User: The target is putative glycerol kinase 5 from Spirurina, possibly a single domain of it, and the binder is a nanobody.

Target sequence: MLSFVAEGCSHDTALPLKWARSIGLFDDVAQTSSIAAKTPHTDLCFVPAFGGLQTPINDTNACCAFLGLRADTSKEHMLRAILESIAFRMYQIWNAVLKEITFEVSQVVRCCGGVSSNDFICQTISTLVNRPVQRISEQSFASARGVAMMAGITAGMWKKSDLDDMIQIDKTFTPRIDERSTLLNAFRRWEHNIKRCLHYYDT

Starting nanobody: EVQLQASGGGLVQAGGSLRLSCAASRSISNILMEGWYRQAPGKQRELVASILDDGETRYPDSVKGRFAISRDNAENTVYLQMNSLKPEDTAVYYCNTITNRGREFWGQGTQVTVSS

Where do they meet?

Expert: The modelled site is mostly loop and strand, taking in target residues S106 to R110, P132, Q134 and a partly helical stretch from K160 to S181. The nanobody uses all three CDR loops and some framework. Numbering runs sequentially along each chain, with no antibody scheme. Structures and outcomes alike are computed rather than measured, with each effect drawn from a comparison of predicted interfaces.

User: The starting nanobody is the current lead. Would L32->I hurt its grip on the target?

Expert: Yes, predicted binding weakens sharply. Binder L32, in CDR1, rests against target P132, T172 and T174, and with isoleucine no reliable binding arrangement emerges. The two side chains are equal in size, but isoleucine branches nearer the backbone, which suggests that shape matters here.

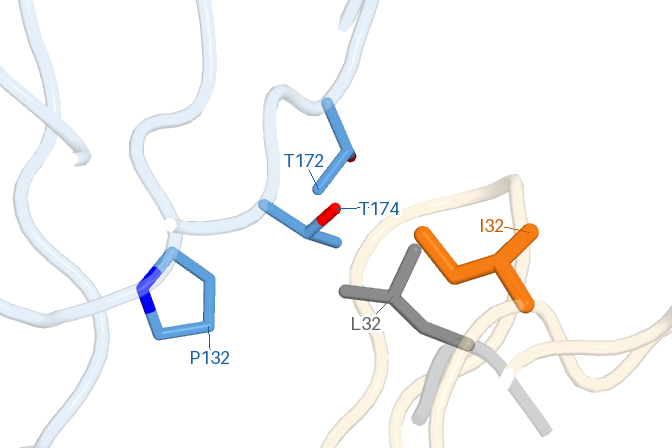
L32->I beside target P132, T172 and T174, with the old side chain gray, the new one orange and target residues blue. Each close-up shows one of several predicted models, with close polar atoms joined by dashes; only those that persist from model to model count as bonds in the text.

User: Summarise what L32->I together with Y59->R does to binding.

Expert: Predicted binding is reduced. Binder I32 touches target P132 and T172 but misses T174. In CDR2, position 59 only grazes target I177 and D178, as either tyrosine or arginine. The loss is milder than with L32->I alone, though the contacts do not show why.

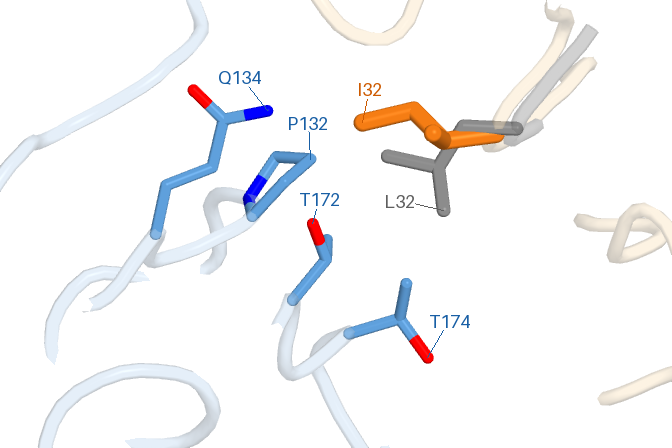
L32->I with target P132, Q134, T172 and T174.

User: Is binding better after R58->V and I98->F, or not?

Expert: It is predicted to be far worse. Binder R58, in CDR2, hydrogen-bonds to target T174 and the backbone of T174 and P175, and lies against R176 and I177. Binder I98, in CDR3, touches target Q107 and P132. The variant cannot be placed with confidence. Valine lacks arginine's hydrogen-bonding group and phenylalanine adds bulk, so either could be responsible.

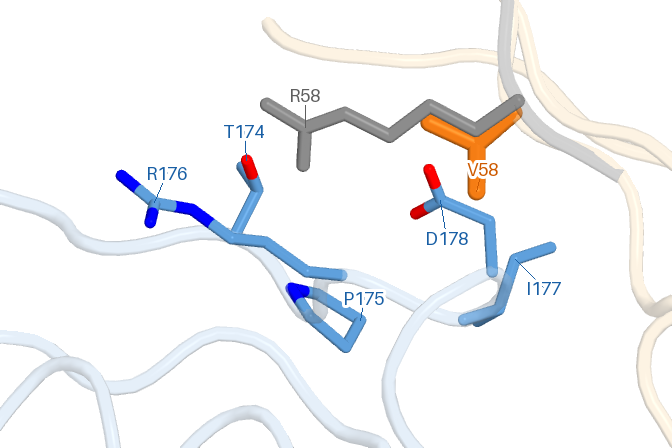
R58->V laid onto the earlier design's pose, with target T174 to D178.

User: Is N100->Q worth pursuing for binding?

Expert: Yes, it is predicted to bind better, and it becomes the current lead. This CDR3 position hydrogen-bonds to target Q134 through its backbone both before and after. Glutamine keeps the amide and lengthens the side chain by one carbon, but the unchanged contact leaves the gain unexplained.

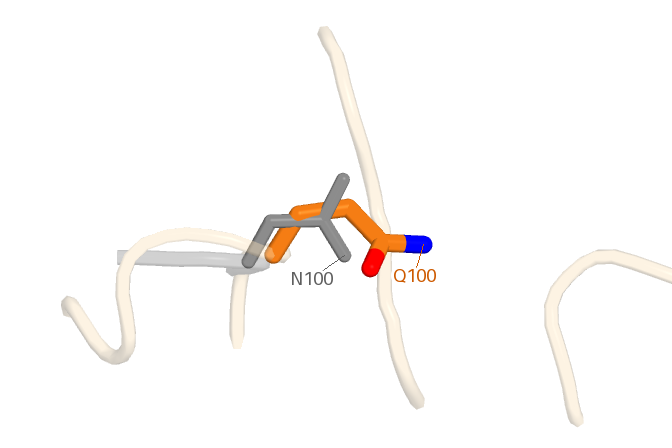
N100->Q, with no target residue close enough to be drawn.

User: Are S29->P and L52->E together likely to reinforce the interaction?

Expert: No, the prediction leaves it about as it is, and neither is kept. Position 29, in CDR1, has no stable target contact either way. In CDR2, glutamate preserves leucine's packing against target T174 and adds a hydrogen bond to it. Binder R58 exchanges its hydrogen bonds to target T174 and the P175 backbone for a salt bridge with D178, while binder E104 loses its bond to target S106.

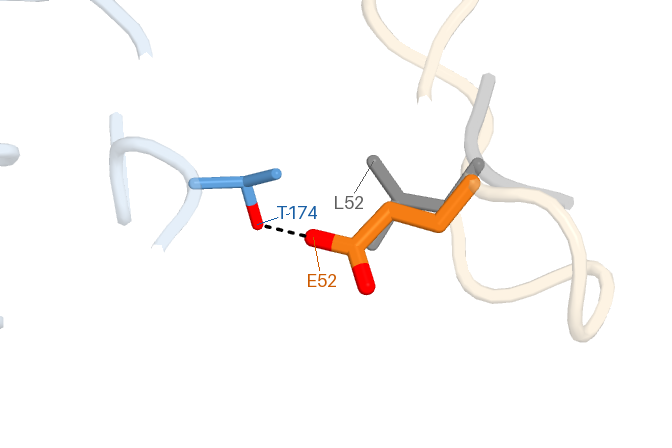
L52->E with target T174.

User: Does L52->E alone bind less or more avidly than the current lead?

Expert: About equally, by prediction, so it is not adopted. Binder E52 again hydrogen-bonds to target T174, and binder R58 makes the same exchange. The threonine has both a methyl and a hydroxyl group, which may let it accept either leucine or glutamate as a neighbour.

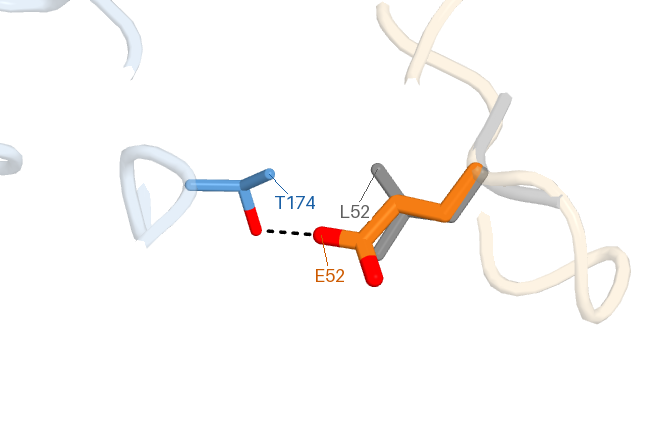
L52->E beside target T174.

User: Would L32->F with L52->F hurt the binder's grip?

Expert: Yes, it is expected to weaken greatly. Binder L32 sits against target P132, T172 and T174, and binder L52 also meets T174. With both replaced, no dependable complex is modelled. Two aromatic rings may crowd this patch, although the trial does not separate their effects.

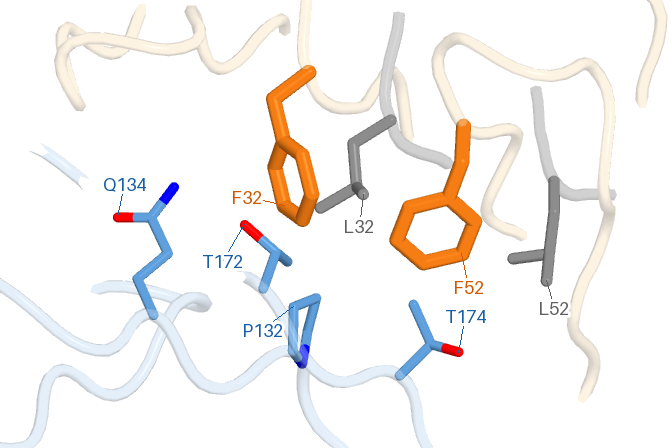
L32->F and L52->F with target P132, Q134, T172 and T174.

User: Summarise the binding consequence of R58->F.

Expert: Predicted binding is greatly reduced. Binder R58 hydrogen-bonds to target T174 and the P175 backbone and lies along R176 and I177, whereas the variant has no trustworthy placement. Phenylalanine removes a positive charge close to target R176, but arginine's flexible reach and polar tip apparently outweigh any repulsion.

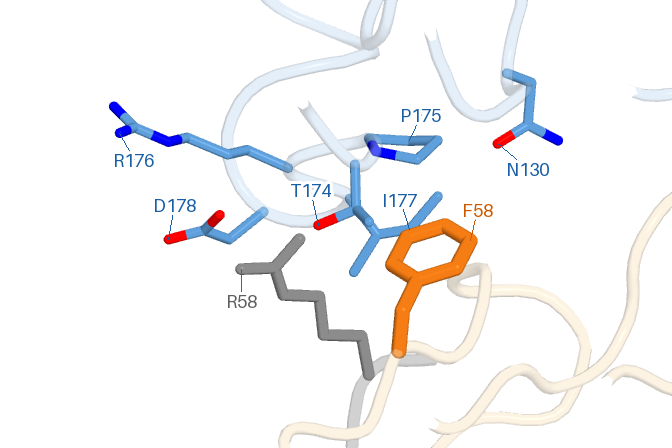
R58->F with target N130 and T174 to D178.

User: Is binding better after L32->T and M33->L?

Expert: No, it is computed to be far worse. Both CDR1 residues lean on target P132, with binder L32 also covering T172 and T174. The variant's position on the target is uncertain. Shorter side chains, one of them polar, may cover the proline poorly, but neither substitution can be blamed alone.

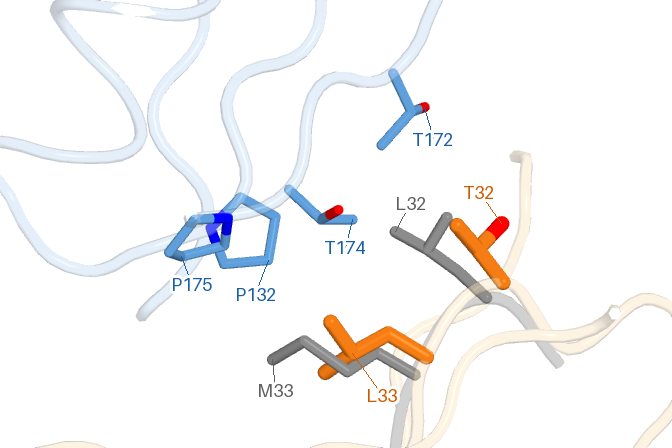
L32->T and M33->L with target P132, T172, T174 and P175.

User: Is E34->D worth pursuing?

Expert: Not for binding, which is predicted to stay about the same, so the current lead stands. This CDR1 residue makes no lasting target contact in either form. Shortening it while keeping its negative charge seems to matter little.

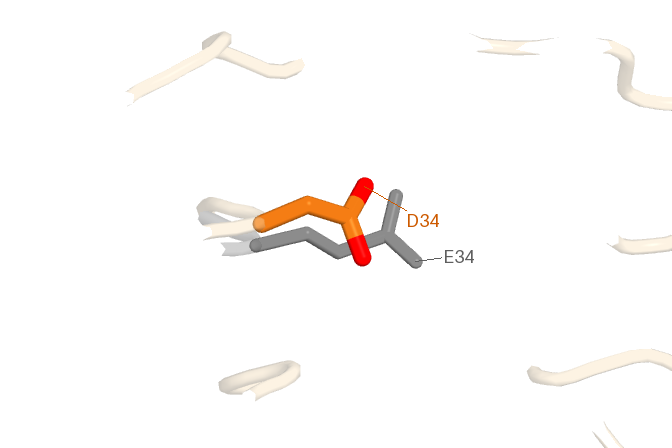
E34->D, with no target residue near enough to be drawn.

User: Is the interaction likely to be reinforced by I98->W?

Expert: No, the prediction is that it is undermined. In the current lead, binder I98 touches target V108 and P132. Tryptophan also reaches Q107, and binder M33 and L47 gain contact with target P175. However, binder R58 loses its hydrogen bond to target T174, and the backbone of binder R101 loses its bond to target R110. The large ring may shift the nanobody, adding packing at the expense of polar contacts.

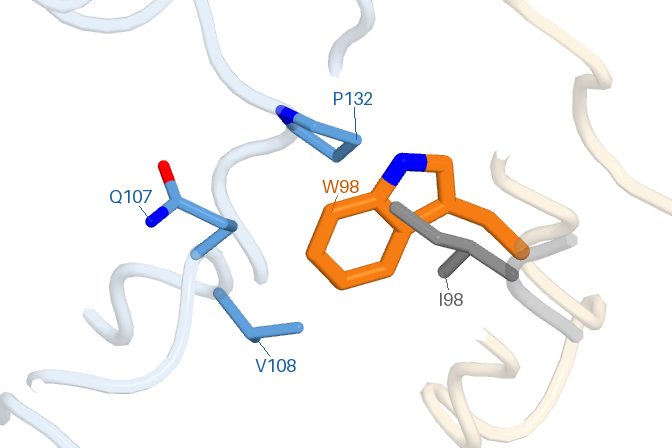
I98->W with target Q107, V108 and P132.

User: With Y59->F and R101->W, does the nanobody bind less or more avidly?

Expert: Far less avidly, according to the prediction. Binder Y59 only brushes target I177 and D178. Binder R101, in CDR3, hydrogen-bonds to the backbone of target D164 and I167, and through its own backbone to R110. No convincing complex emerges for the variant. Losing arginine is the likelier cause, though this pair cannot establish that.

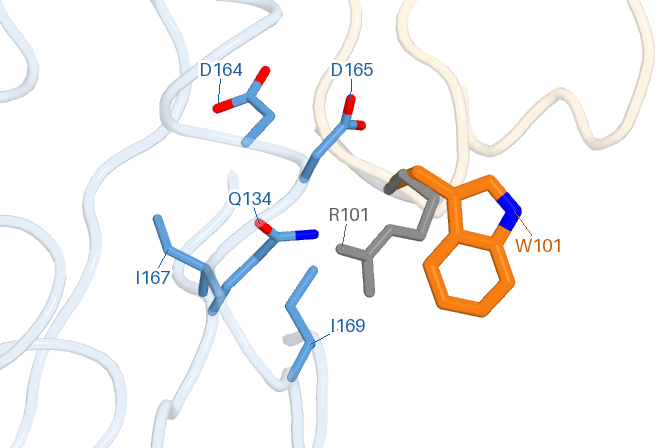
R101->W laid onto the earlier design's pose, with target Q134, D164, D165, I167 and I169.

User: Would L32->I hurt the grip now that the current lead carries Q100?

Expert: Yes, modelled binding is much weaker. Binder I32 retains contact with target T172 but loses P132 and T174. Leucine's branch, farther from the backbone, appears better placed to span this patch.

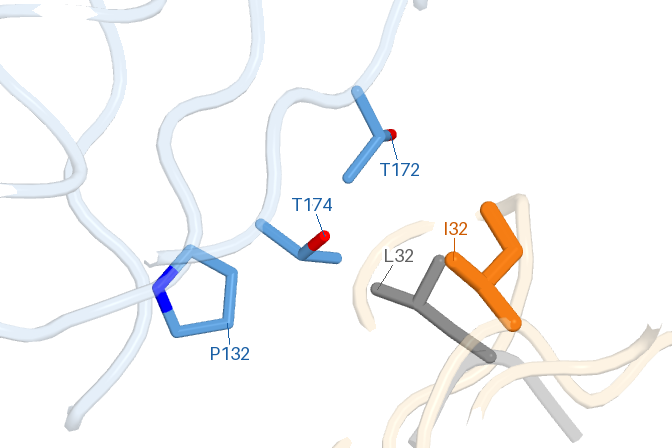
L32->I with target P132, T172 and T174.

User: Summarise the effect of S29->P alone.

Expert: Predicted binding is essentially unaltered, and serine stays. Neither residue engages the target consistently, and CDR1 seems to tolerate proline's rigidity here. Binder E104 loses its hydrogen bond to target S106, suggesting that this bond is dispensable.

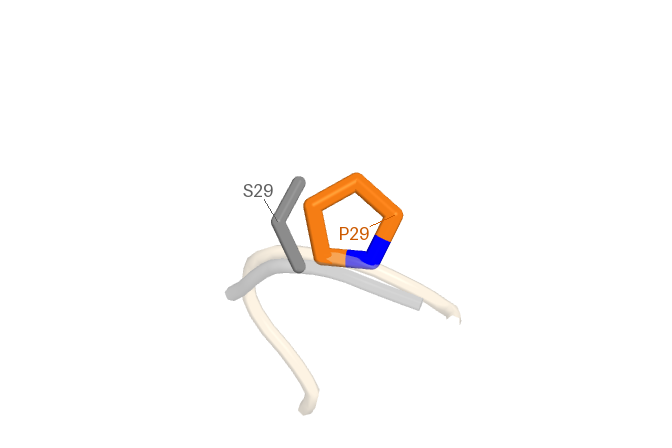
S29->P, with no target residue close enough to be drawn.

User: Is binding better after R101->L, or not?

Expert: It is expected to be far worse. Binder R101 bonds to target R110, D164 and I167, while the leucine variant cannot be positioned reliably. Leucine's side chain cannot donate hydrogen bonds to the backbone of D164 and I167. Arginine's long reach and multiple donors probably matter, which also fits the trial containing tryptophan here.

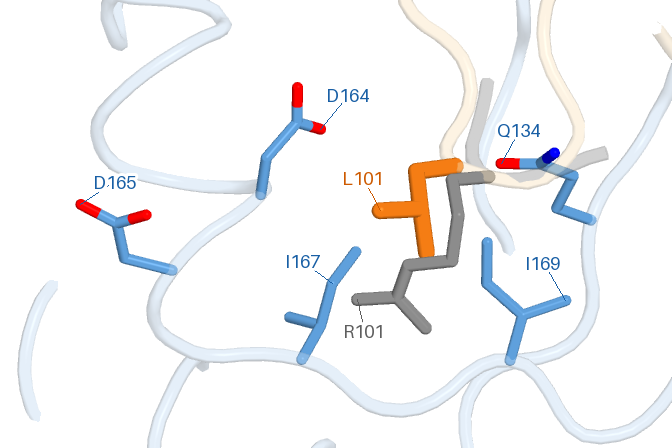
R101->L with target Q134, D164, D165, I167 and I169.

User: Is G102->N worth pursuing for binding?

Expert: No, it is predicted to bind far worse. Binder G102, in CDR3, makes a backbone hydrogen bond to target K160, and asparagine leaves the complex poorly defined. The loop may need a backbone shape that favours glycine, or may lack room for a side chain.

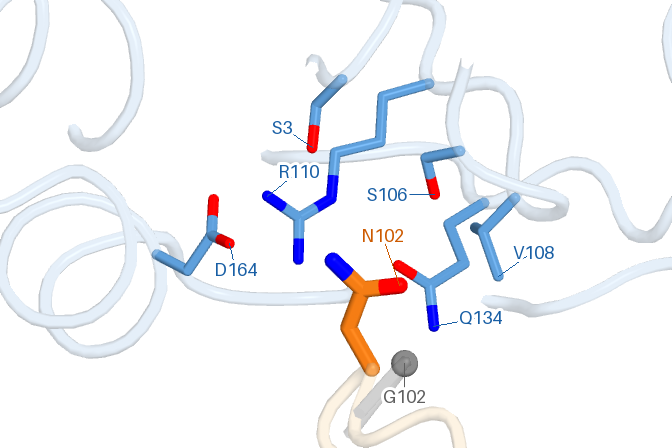
G102->N with target S3, S106, V108, R110, Q134 and D164.

User: Are D53->G and E56->I likely to reinforce the interaction?

Expert: Yes, it is predicted to be reinforced, and this variant becomes the current lead. Neither CDR2 position holds a steady target contact before or after. Elsewhere, binder M33 gains packing against target P175, and binder R58 trades its hydrogen bonds to target T174 and the P175 backbone for a salt bridge with D178.

Removing two negative charges might free R58 to pair with that aspartate. Yet the same trade brings no gain with L52->E, so the contacts do not fully explain the result, and neither substitution can take sole credit.

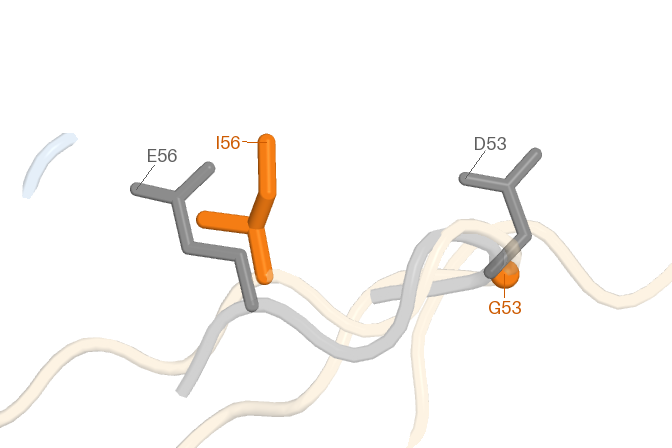
D53->G and E56->I, with no target residue near enough to be drawn.

User: Which design is best overall?

Expert: The one carrying D53->G, E56->I and N100->Q. Its predicted binding is far better than the starting nanobody's, and its interface is modelled with confidence.

Final nanobody: EVQLQASGGGLVQAGGSLRLSCAASRSISNILMEGWYRQAPGKQRELVASILGDGITRYPDSVKGRFAISRDNAENTVYLQMNSLKPEDTAVYYCNTITQRGREFWGQGTQVTVSS

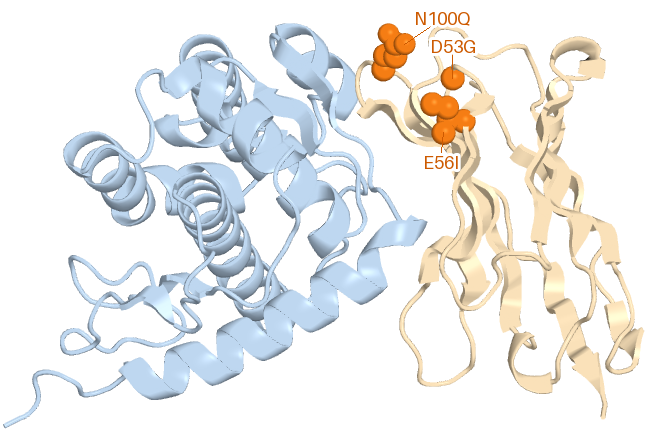
The whole final complex, with the target pale blue, the binder pale orange and side chains that differ from the start as orange spheres.

User: What does this target want from a binder?

Expert: The predictions favour well-fitted, nonaromatic hydrophobic side chains around target P132, supplied by binder L32, M33 and I98. They favour arginine at binder 58, reaching along target R176 to D178, and at 101, bonding to the backbone of target D164 and I167, with glycine at 102. Binder Y37, E104 and W106 meet target Q107, and binder L47 and P60 cover target I177, though no trial varies them.

Glutamine is preferred to asparagine at binder 100, and G53 with I56 to the original acidic pair. Positions 29, 34 and 52 tolerate the proline, aspartate and glutamate tried there, respectively, without gain. The predictions argue against isoleucine at 32, tryptophan at 98, asparagine at 102 and hydrophobic replacements for either arginine.